A protein surface rich in proline poses an awkward chemical problem. Proline rings offer small nonpolar patches but no backbone NH to donate a hydrogen bond, so a binder has to combine close shape matching with whatever polar groups lie in between. The site here, on an LppP/LprE family lipoprotein from Tsukamurella, mixed proline-rich loops with strands bearing charged and hydrophobic side chains.

Target sequence: MGGSVDCTLNWVALGIHGTVSSPRQVLLFDHRKFAGTPTKKANAYTSVVGSSGPGQITVRFKWLAPSDPNAAPSGRADVRFQLMPQSPPRPLDPIPAPVAD

Starting antibody Fv: VH: EVQLLESGGGLEQPGGSLRLSCVVSGFTISENYMNWVRQAPGKGLEWVAIISYDPDDKYHADSVKGRFTISRDDSKNTLFLQMNNLRAEDTAVYYCTTVQTSRDGEPTKFWGQGTLVTVSS VL: DIVMTQSPLSLPVSPGEPASISCRSTQSAQFGDLNVLDWYLQKPGQSPQLLIYLASDRASGVPDRFSGSGSGTYFTLKISRVEAEDFGVYYCVQPTEYFSTFGQGTKLEIK

Predicted starting complex, target first:
């Protein structure tokens, strides 16, 4: 778990433990109040990799390209999420099609 | 298509009570923040109450705190405003409204057509 | 408490002329680089309708004669050429985590 540099957008990562390809989800919080998830669907290989500013976190999505082994996805994108009032955190970068809802 | 249909308005005396309903179709109210906003005759818009994804996480304007209670019934996709100890200054059209924020696009902000509450002796 | 102040409160205008409305808040509307400030139009007898969100983005179906600008605590809505359907009351709105605050409204009316 962790948070943005100003501790306003916080997160908890959830997954079915034991496998690298298991679905994962990141729960997002405005301080301690649940604010939603980066995508509605859970995606394998999802992690939080940092914060680029107040109320922002960067979520790293990965996905399998053709011929990738499950342990080595070659698809990768970093998407920043901005804390918003009265809504789930808003993506500031495009969410890639393989992990989009 | 999205509809927000308010009902339950009417004429009441000071000190009386009314319960407003907003029946929603076209989206799920428990996945959105829901608001009540009112407009006194000839006046501007005034926020009244908000309820978040968690139905126990709700807030009311100071002018109505302790008298009005926002709530919802997720099984009926219906928002409520319980209005107790009514005063003449509560006379207004009451709107239910929401922001259906797209995770990857334009927020969609829906408003009902309103229900009139008149408080007079 | 947040106070939103619109100016002017009444704006008489002839069709074809430009119009400009300002909105000032006592609290910054910034969330990172985003400015969470909306503009609504309420036509007579109707519910409010969204015109501008995030200070400058036009809602779907809103003509390009409407533009929003500003940041922080000061915002402007401009209409380059007022049309007959533009008359009504304009509100700026600042939503926060716990409530929403409305400006007093600006009545755009025929001169």
């Amino acid at each position: 778990m962790g948070g943005s540099v100003d501790c306003t957008l916080n997160w908890v990562a959830l997954g079915i433990h034991g496998t690298v390809s298991s679905p994962r989800q990141v729960l997002l919080f405005d301080h301690r109040k649940f604010a939603g998830t980066p995508t509605k669907k859970a995606n394998a290989y999802t992690s939080v990799v940092g914060s680029s500013g107040p109320g922002q976190i960067t979520v790293r999505f990965k996905w399998l390209a053709p011929s990738d082994p499950n342990a080595a996805p070659s698809g990768r994108a970093d998407v920043r999420f901005q804390l918003m009032p009265q809504s789930p955190p808003r993506p500031l970068d495009p969410i890639p099609a393989p992990v989009a809802d | 298509e999205v509809q927000l249909l308010e009902s339950g308005g009417g004429l009441e005396q000071p000190g009386g009570s009314l319960r407003l309903s907003c029946v929603v179709s076209g989206f799920t109210i428990s996945e959105n923040y829901m608001n009540w906003v009112r407009q006194a005759p000839g006046k501007g818009l005034e926020w009244v109450a908000i309820i978040s994804y968690d139905p126990d996480d709700k807030y009311h304007a100071d002018s109505v705190k302790g008298r009005f209670t926002i709530s919802r019934d997720d099984s009926k996709n219906t928002l409520f405003l319980q209005m107790n100890n009514l005063r003449a200054e509560d006379t207004a059209v009451y709107y239910c409204t929401t922001v259906q924020t797209s995770r990857d696009g334009e927020p969609t902000k829906f408003w009902g057509q309103g229900t009139l509450v008149t408080v007079s002796s | 408490d947040i106070v939103m102040t619109q100016s002017p409160l009444s704006l008489p205008v002839s069709p074809g002329e430009p119009a400009s409305i300002s909105c000032r808040s006592t609290q910054s509307a910034q969330f990172g680089d985003l400015n969470v400030l909306d503009w609504y139009l309420q036509k007579p007898g109707q519910s409010p309708q969204l015109l501008i969100y995030l200070a400058s983005d036009r809602a779907s179906g809103v003509p390009d004669r409407f533009s929003g600008s500003g940041s922080g605590t000061y915002f402007t809505l401009k209409i380059s050429r007022v049309e007959a359907e533009d008359f009504g009351v304009y509100y700026c709105v600042q939503p926060t985590e716990y409530f929403s605050t409305f400006g007093q409204g600006t009545k755009l009316e025929i001169k």

The structures were computer models, and every verdict on binding was a prediction drawn from them, with nothing measured. Numbering runs sequentially along each chain; antibody residues are marked VH or VL, and unmarked residues belong to the target. Each trial made one mutation in the working design, the best version up to that point.

Trial 1, VL E97T in CDR-L3, was predicted to leave binding about the same. The glutamate had sat near the target's D30, another negative charge, while threonine only grazed P85 and Q86. Removing the apparent repulsion brought no clear benefit, so the glutamate stayed.

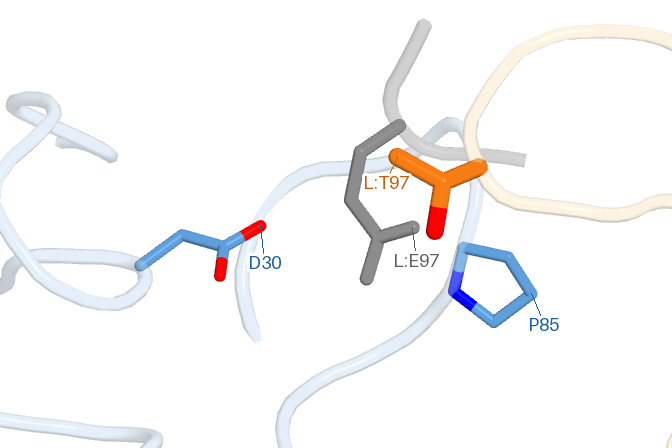
VL E97T near target D30 and P85, with the old side chain in gray, the new one in orange and target residues in blue. Dashes in these pictures mark polar contacts in a single prediction; a bond that most other predictions lack is treated as absent in the text.

In trial 2, VH Y33R in CDR-H1 was predicted to diminish binding sharply. Tyrosine had hydrogen-bonded to K33 and rested against Q86. Arginine still touched Q86, formed a salt bridge with D30 and hydrogen-bonded to the S87 backbone, but these attractive polar contacts apparently could not replace an aromatic ring.

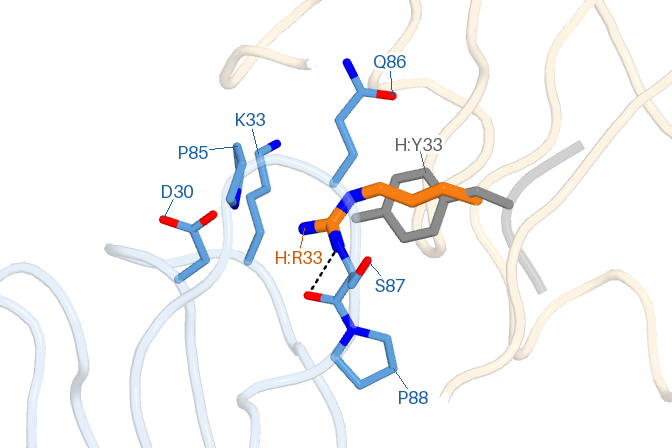
VH Y33R with target D30, K33, Q86 and S87.

Trial 3 introduced VH D104I in CDR-H3, and predicted binding hardly moved. Isoleucine settled against P91, which aspartate had only brushed. A nonpolar side chain is a natural partner for a proline ring, but the mutation offered too little to be kept.

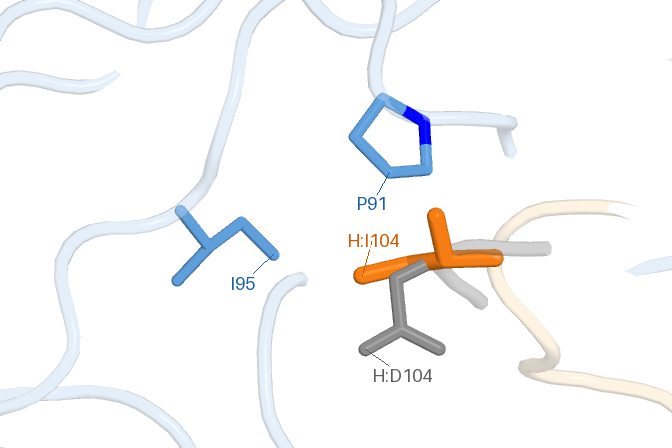
VH D104I beside target P91 and I95.

With VH Y53L in CDR-H2, the trial 4 design was predicted to bind more tightly. Tyrosine had contacted A35, whereas leucine lay against both F34 and A35, suggesting that its compact, branched shape fitted this hydrophobic stretch of strand better. Elsewhere, VH Y33 gained contacts with S87 and P88, and VH E31 reached K40, although VH G105 lost its backbone hydrogen bond to R90 and VL L34 lost touch with M84. This became the working design.

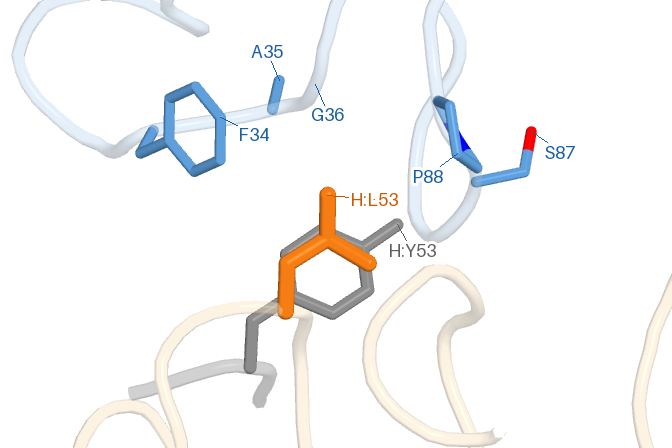
VH Y53L with target F34, A35, G36, S87 and P88.

Trial 5, VL T96Q in CDR-L3, made little difference to predicted binding and was set aside. Both residues hydrogen-bonded to Q86 through their backbone, which may explain why the side chain mattered little. Nearby, VL Y98 gained a contact with K33 and VL P95 lost one with Q86.

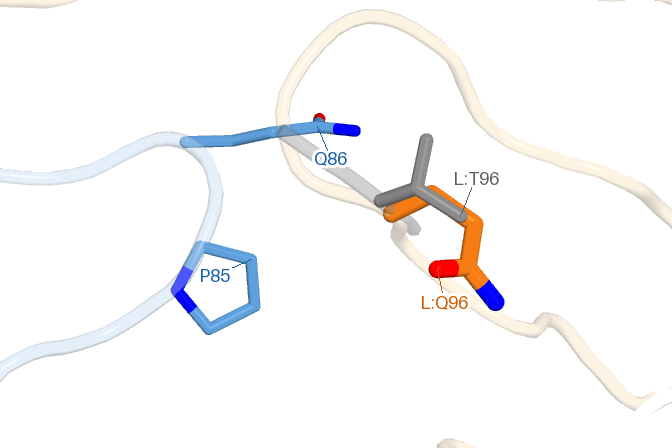
VL T96Q next to target P85 and Q86.

In trial 6, the CDR-H3 variant VH P107Q was predicted to bind about as tightly as the working design. Glutamine preserved proline's contact with R90 and added a hydrogen bond to S87, and the bond from VH G105 to R90 returned. Such bonds may only repay the cost of displacing water, and proline was retained.

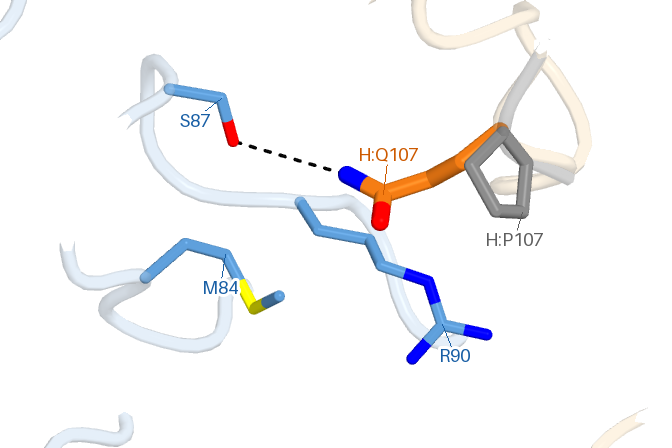
VH P107Q among target M84, S87 and R90.

Trial 7 tested VH Y33S, which was predicted to bind much more weakly. Tyrosine by now spanned Q86, S87 and P88, and serine replaced that broad contact with a hydrogen bond to the Q86 backbone. VH P107 also parted from R90. New hydrogen bonds from VH S52 to K33 and VH G105 to R90 evidently did not compensate.

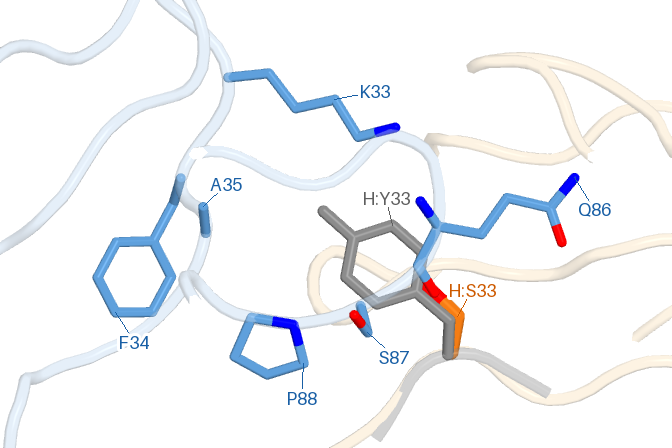
VH Y33S with target K33, Q86, S87 and P88.

VH L53P, in trial 8, was predicted to diminish binding greatly. Leucine's contacts with F34 and A35 disappeared, and proline found no lasting partner. It was probably too short to reach the strand, and its constrained backbone may also have distorted the loop.

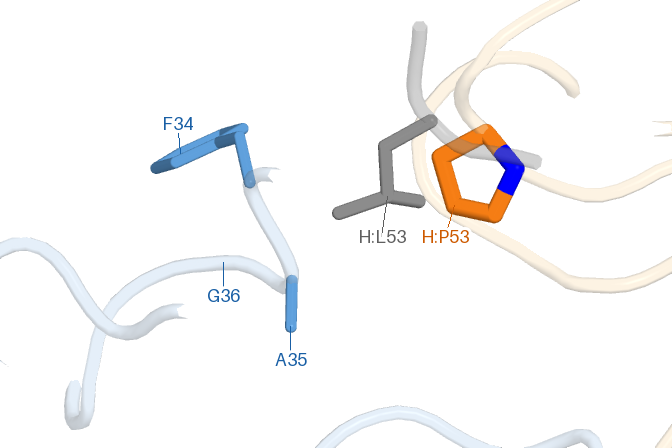
VH L53P facing target F34, A35 and G36.

Trial 9 made VH R103S in CDR-H3, with essentially no change in predicted binding. Serine, like arginine, touched I95 and formed a backbone-to-backbone hydrogen bond with it. The long, charged side chain therefore seemed dispensable, though it stayed in the working design.

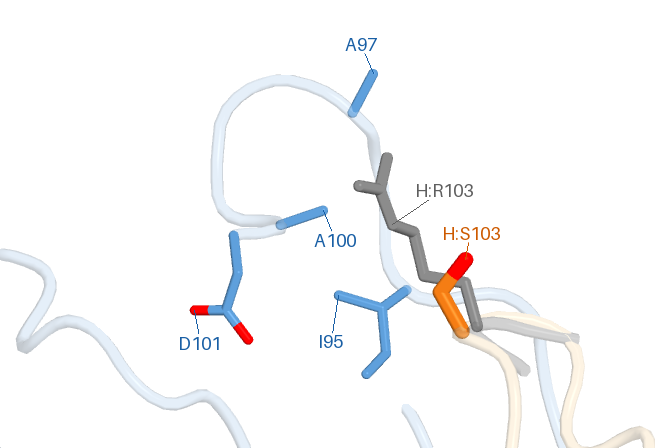
VH R103S near target I95, A97, A100 and D101.

In trial 10, VH Y33A was predicted to bind far more weakly. The variant could not be placed reliably on the target, so its contacts could not be interpreted. Still, arginine, serine and alanine had all fared badly here, suggesting that tyrosine's broad ring against Q86, S87 and P88 was hard to replace.

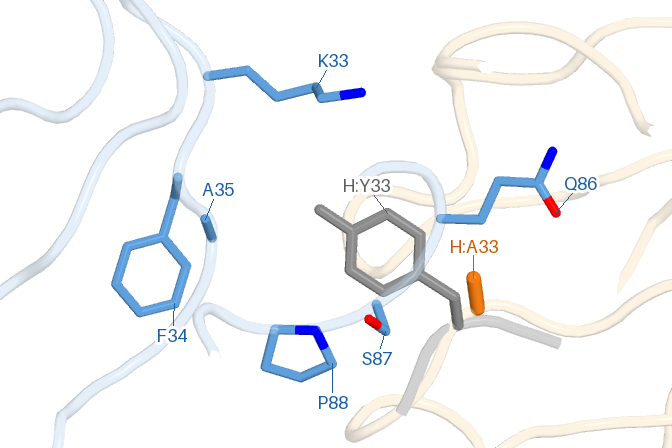
VH Y33A with target K33, F34, A35 and Q86 to P88.

Trial 11, VL D33F in CDR-L1, left predicted binding roughly level. Aspartate had contacted P54, and phenylalanine extended that contact to G53. Covering more of this patch brought no evident advantage, and the mutation was dropped.

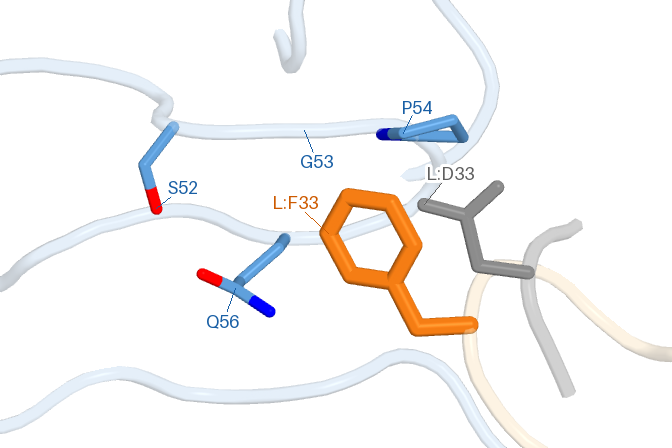
VL D33F beside target S52, G53, P54 and Q56.

For trial 12, VH I50G in CDR-H2 was predicted to diminish binding. Isoleucine had pressed against Q86, while glycine made no persistent contact, and VL P95 lost its hold on Q86 too. VH T101 picked up P91 and VL V36 picked up M84, but the looser enclosure of the target's glutamine probably outweighed those gains.

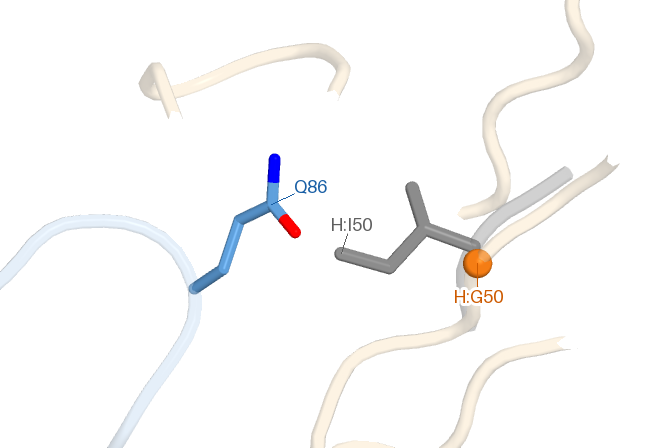
VH I50G next to target Q86.

Trial 13 placed VL P95K in CDR-L3 and was predicted to boost binding. Lysine lay against Q86 just as proline had, so the local contact did not explain the result. Elsewhere, VL L34 and VL L54 met M84 and VH G105 regained its hydrogen bond to R90, while VH T101 and VH P107 left R90 and VL D33 drew back from P54. Releasing proline's constraint may have let the interface settle differently. The mutation joined VH Y53L in the working design.

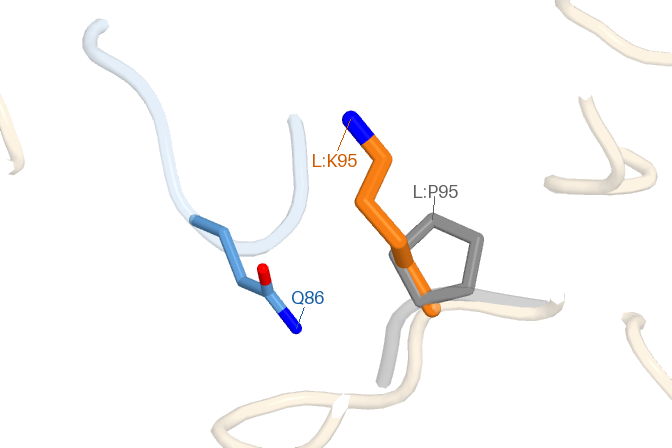
VL P95K next to target Q86.

In trial 14, the CDR-L3 variant VL Y98R was predicted to bind more tightly. Tyrosine had leaned on K33 and hydrogen-bonded to it. Arginine instead formed a salt bridge with D30, hydrogen-bonded to the P85 backbone and used its own backbone to bond with Q86. Its long, positive side chain plausibly suited a spot offering both a carboxylate and a backbone carbonyl. A backbone hydrogen bond to Q86 also passed from VL T96 to VL E97, while VH E31 lost its packing against K40 and VL L54 left M84. The mutation was carried forward.

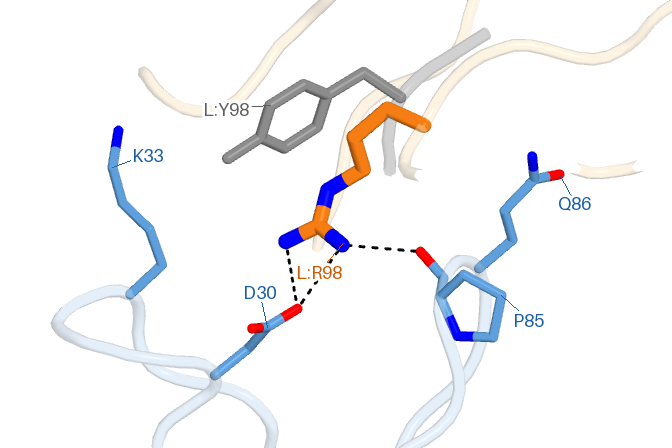
VL Y98R with target D30, K33, P85 and Q86.

Trial 15, VH R103Y, was predicted to bind more weakly. Arginine had touched I95 and A97 and hydrogen-bonded to the I95 backbone through both its main chain and its side chain. Tyrosine touched I95 and D101 but made neither bond, and several CDR-L1 contacts shifted. Since serine had been tolerated, losing the backbone pairing seemed a likelier cause than losing the charge.

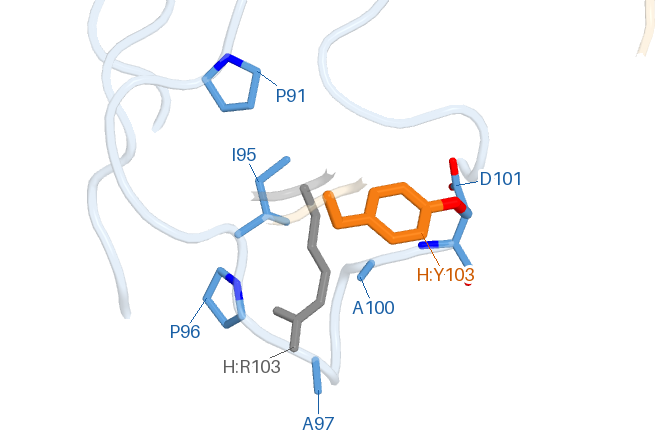
VH R103Y near target I95, A97 and D101.

In trial 16, VH G105M in CDR-H3 was predicted to diminish binding. Methionine spread across P91, L92 and D93, but glycine's backbone hydrogen bond to R90 vanished, as did the pairing of VH R103 with I95. Making room for a side chain may have pulled the loop out of alignment.

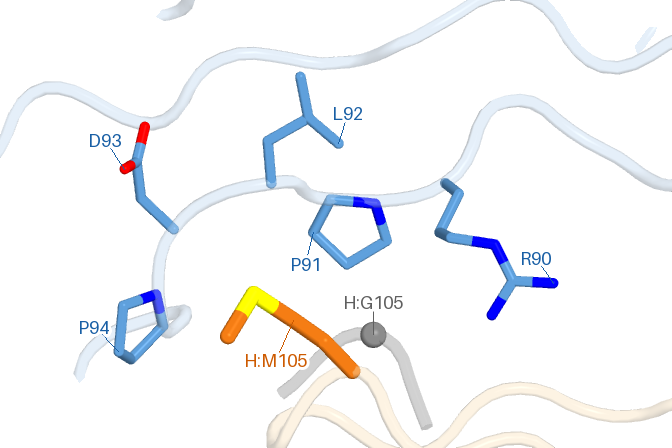
VH G105M along target R90 to P94.

Trial 17 tried VH R103D, and predicted binding held about steady. Aspartate gave up the A97 contact and the side-chain hydrogen bond, yet still touched I95 and paired with its backbone. Tolerance of a charge reversal strengthened the case that the main chain mattered most here. Arginine was retained.

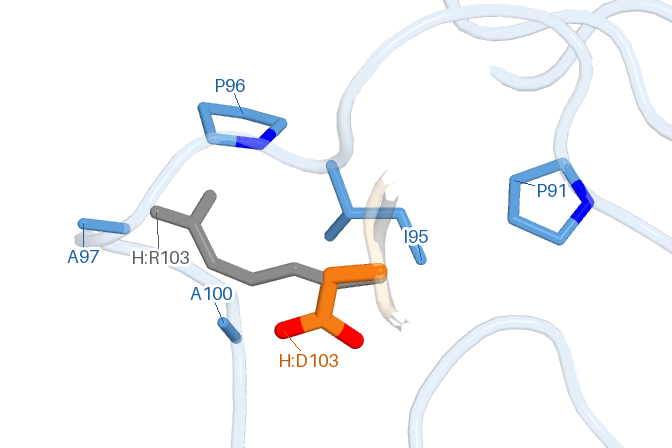
VH R103D near target I95, P96 and A97.

With VL D33Y, trial 18 was predicted to bind much as before. Tyrosine rested against P54, which aspartate now only skimmed. As with phenylalanine, an aromatic contact here was not enough to change the working design.

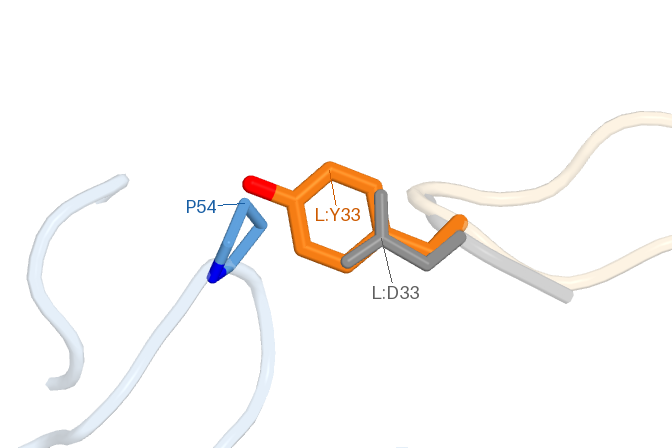
VL D33Y beside target P54.

The best design overall combined VH Y53L with VL P95K/Y98R. It was predicted to bind far more tightly than the starting antibody, and its interface was modelled with confidence.

Final sequence: VH: EVQLLESGGGLEQPGGSLRLSCVVSGFTISENYMNWVRQAPGKGLEWVAIISLDPDDKYHADSVKGRFTISRDDSKNTLFLQMNNLRAEDTAVYYCTTVQTSRDGEPTKFWGQGTLVTVSS VL: DIVMTQSPLSLPVSPGEPASISCRSTQSAQFGDLNVLDWYLQKPGQSPQLLIYLASDRASGVPDRFSGSGSGTYFTLKISRVEAEDFGVYYCVQKTERFSTFGQGTKLEIK

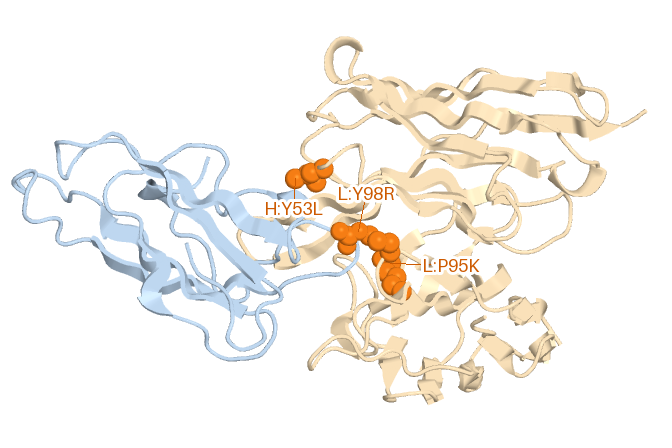
The final complex, with the target in pale blue, the antibody in pale orange and the side chains of VH Y53L and VL P95K/Y98R as orange spheres.

For this target, the predictions favored a binder that surrounded Q86 and its loop. VH Y33, VH I50 and VL K95 supplied side-chain surface, while VL E97, VL R98, VL F99 and VL S100 supplied hydrogen bonds, mostly through their backbones. The preferred residues were an aromatic tyrosine at VH 33, a substantial aliphatic group at VH 50, and lysine over proline at VL 95. Around that core, the models favored leucine at VH 53 against F34 and A35, and arginine at VL 98 to reach D30 and the P85 backbone.

In CDR-H3, backbone geometry appeared to count most, with glycine at VH 105 and a residue at VH 103 that preserved the pairing with I95. Extra hydrophobic contact at P54 or P91 bought little. The changes to avoid, on these predictions, were replacing VH Y33, removing the VH I50 side chain, putting proline at VH 53, and adding CDR-H3 bulk at the expense of backbone hydrogen bonds.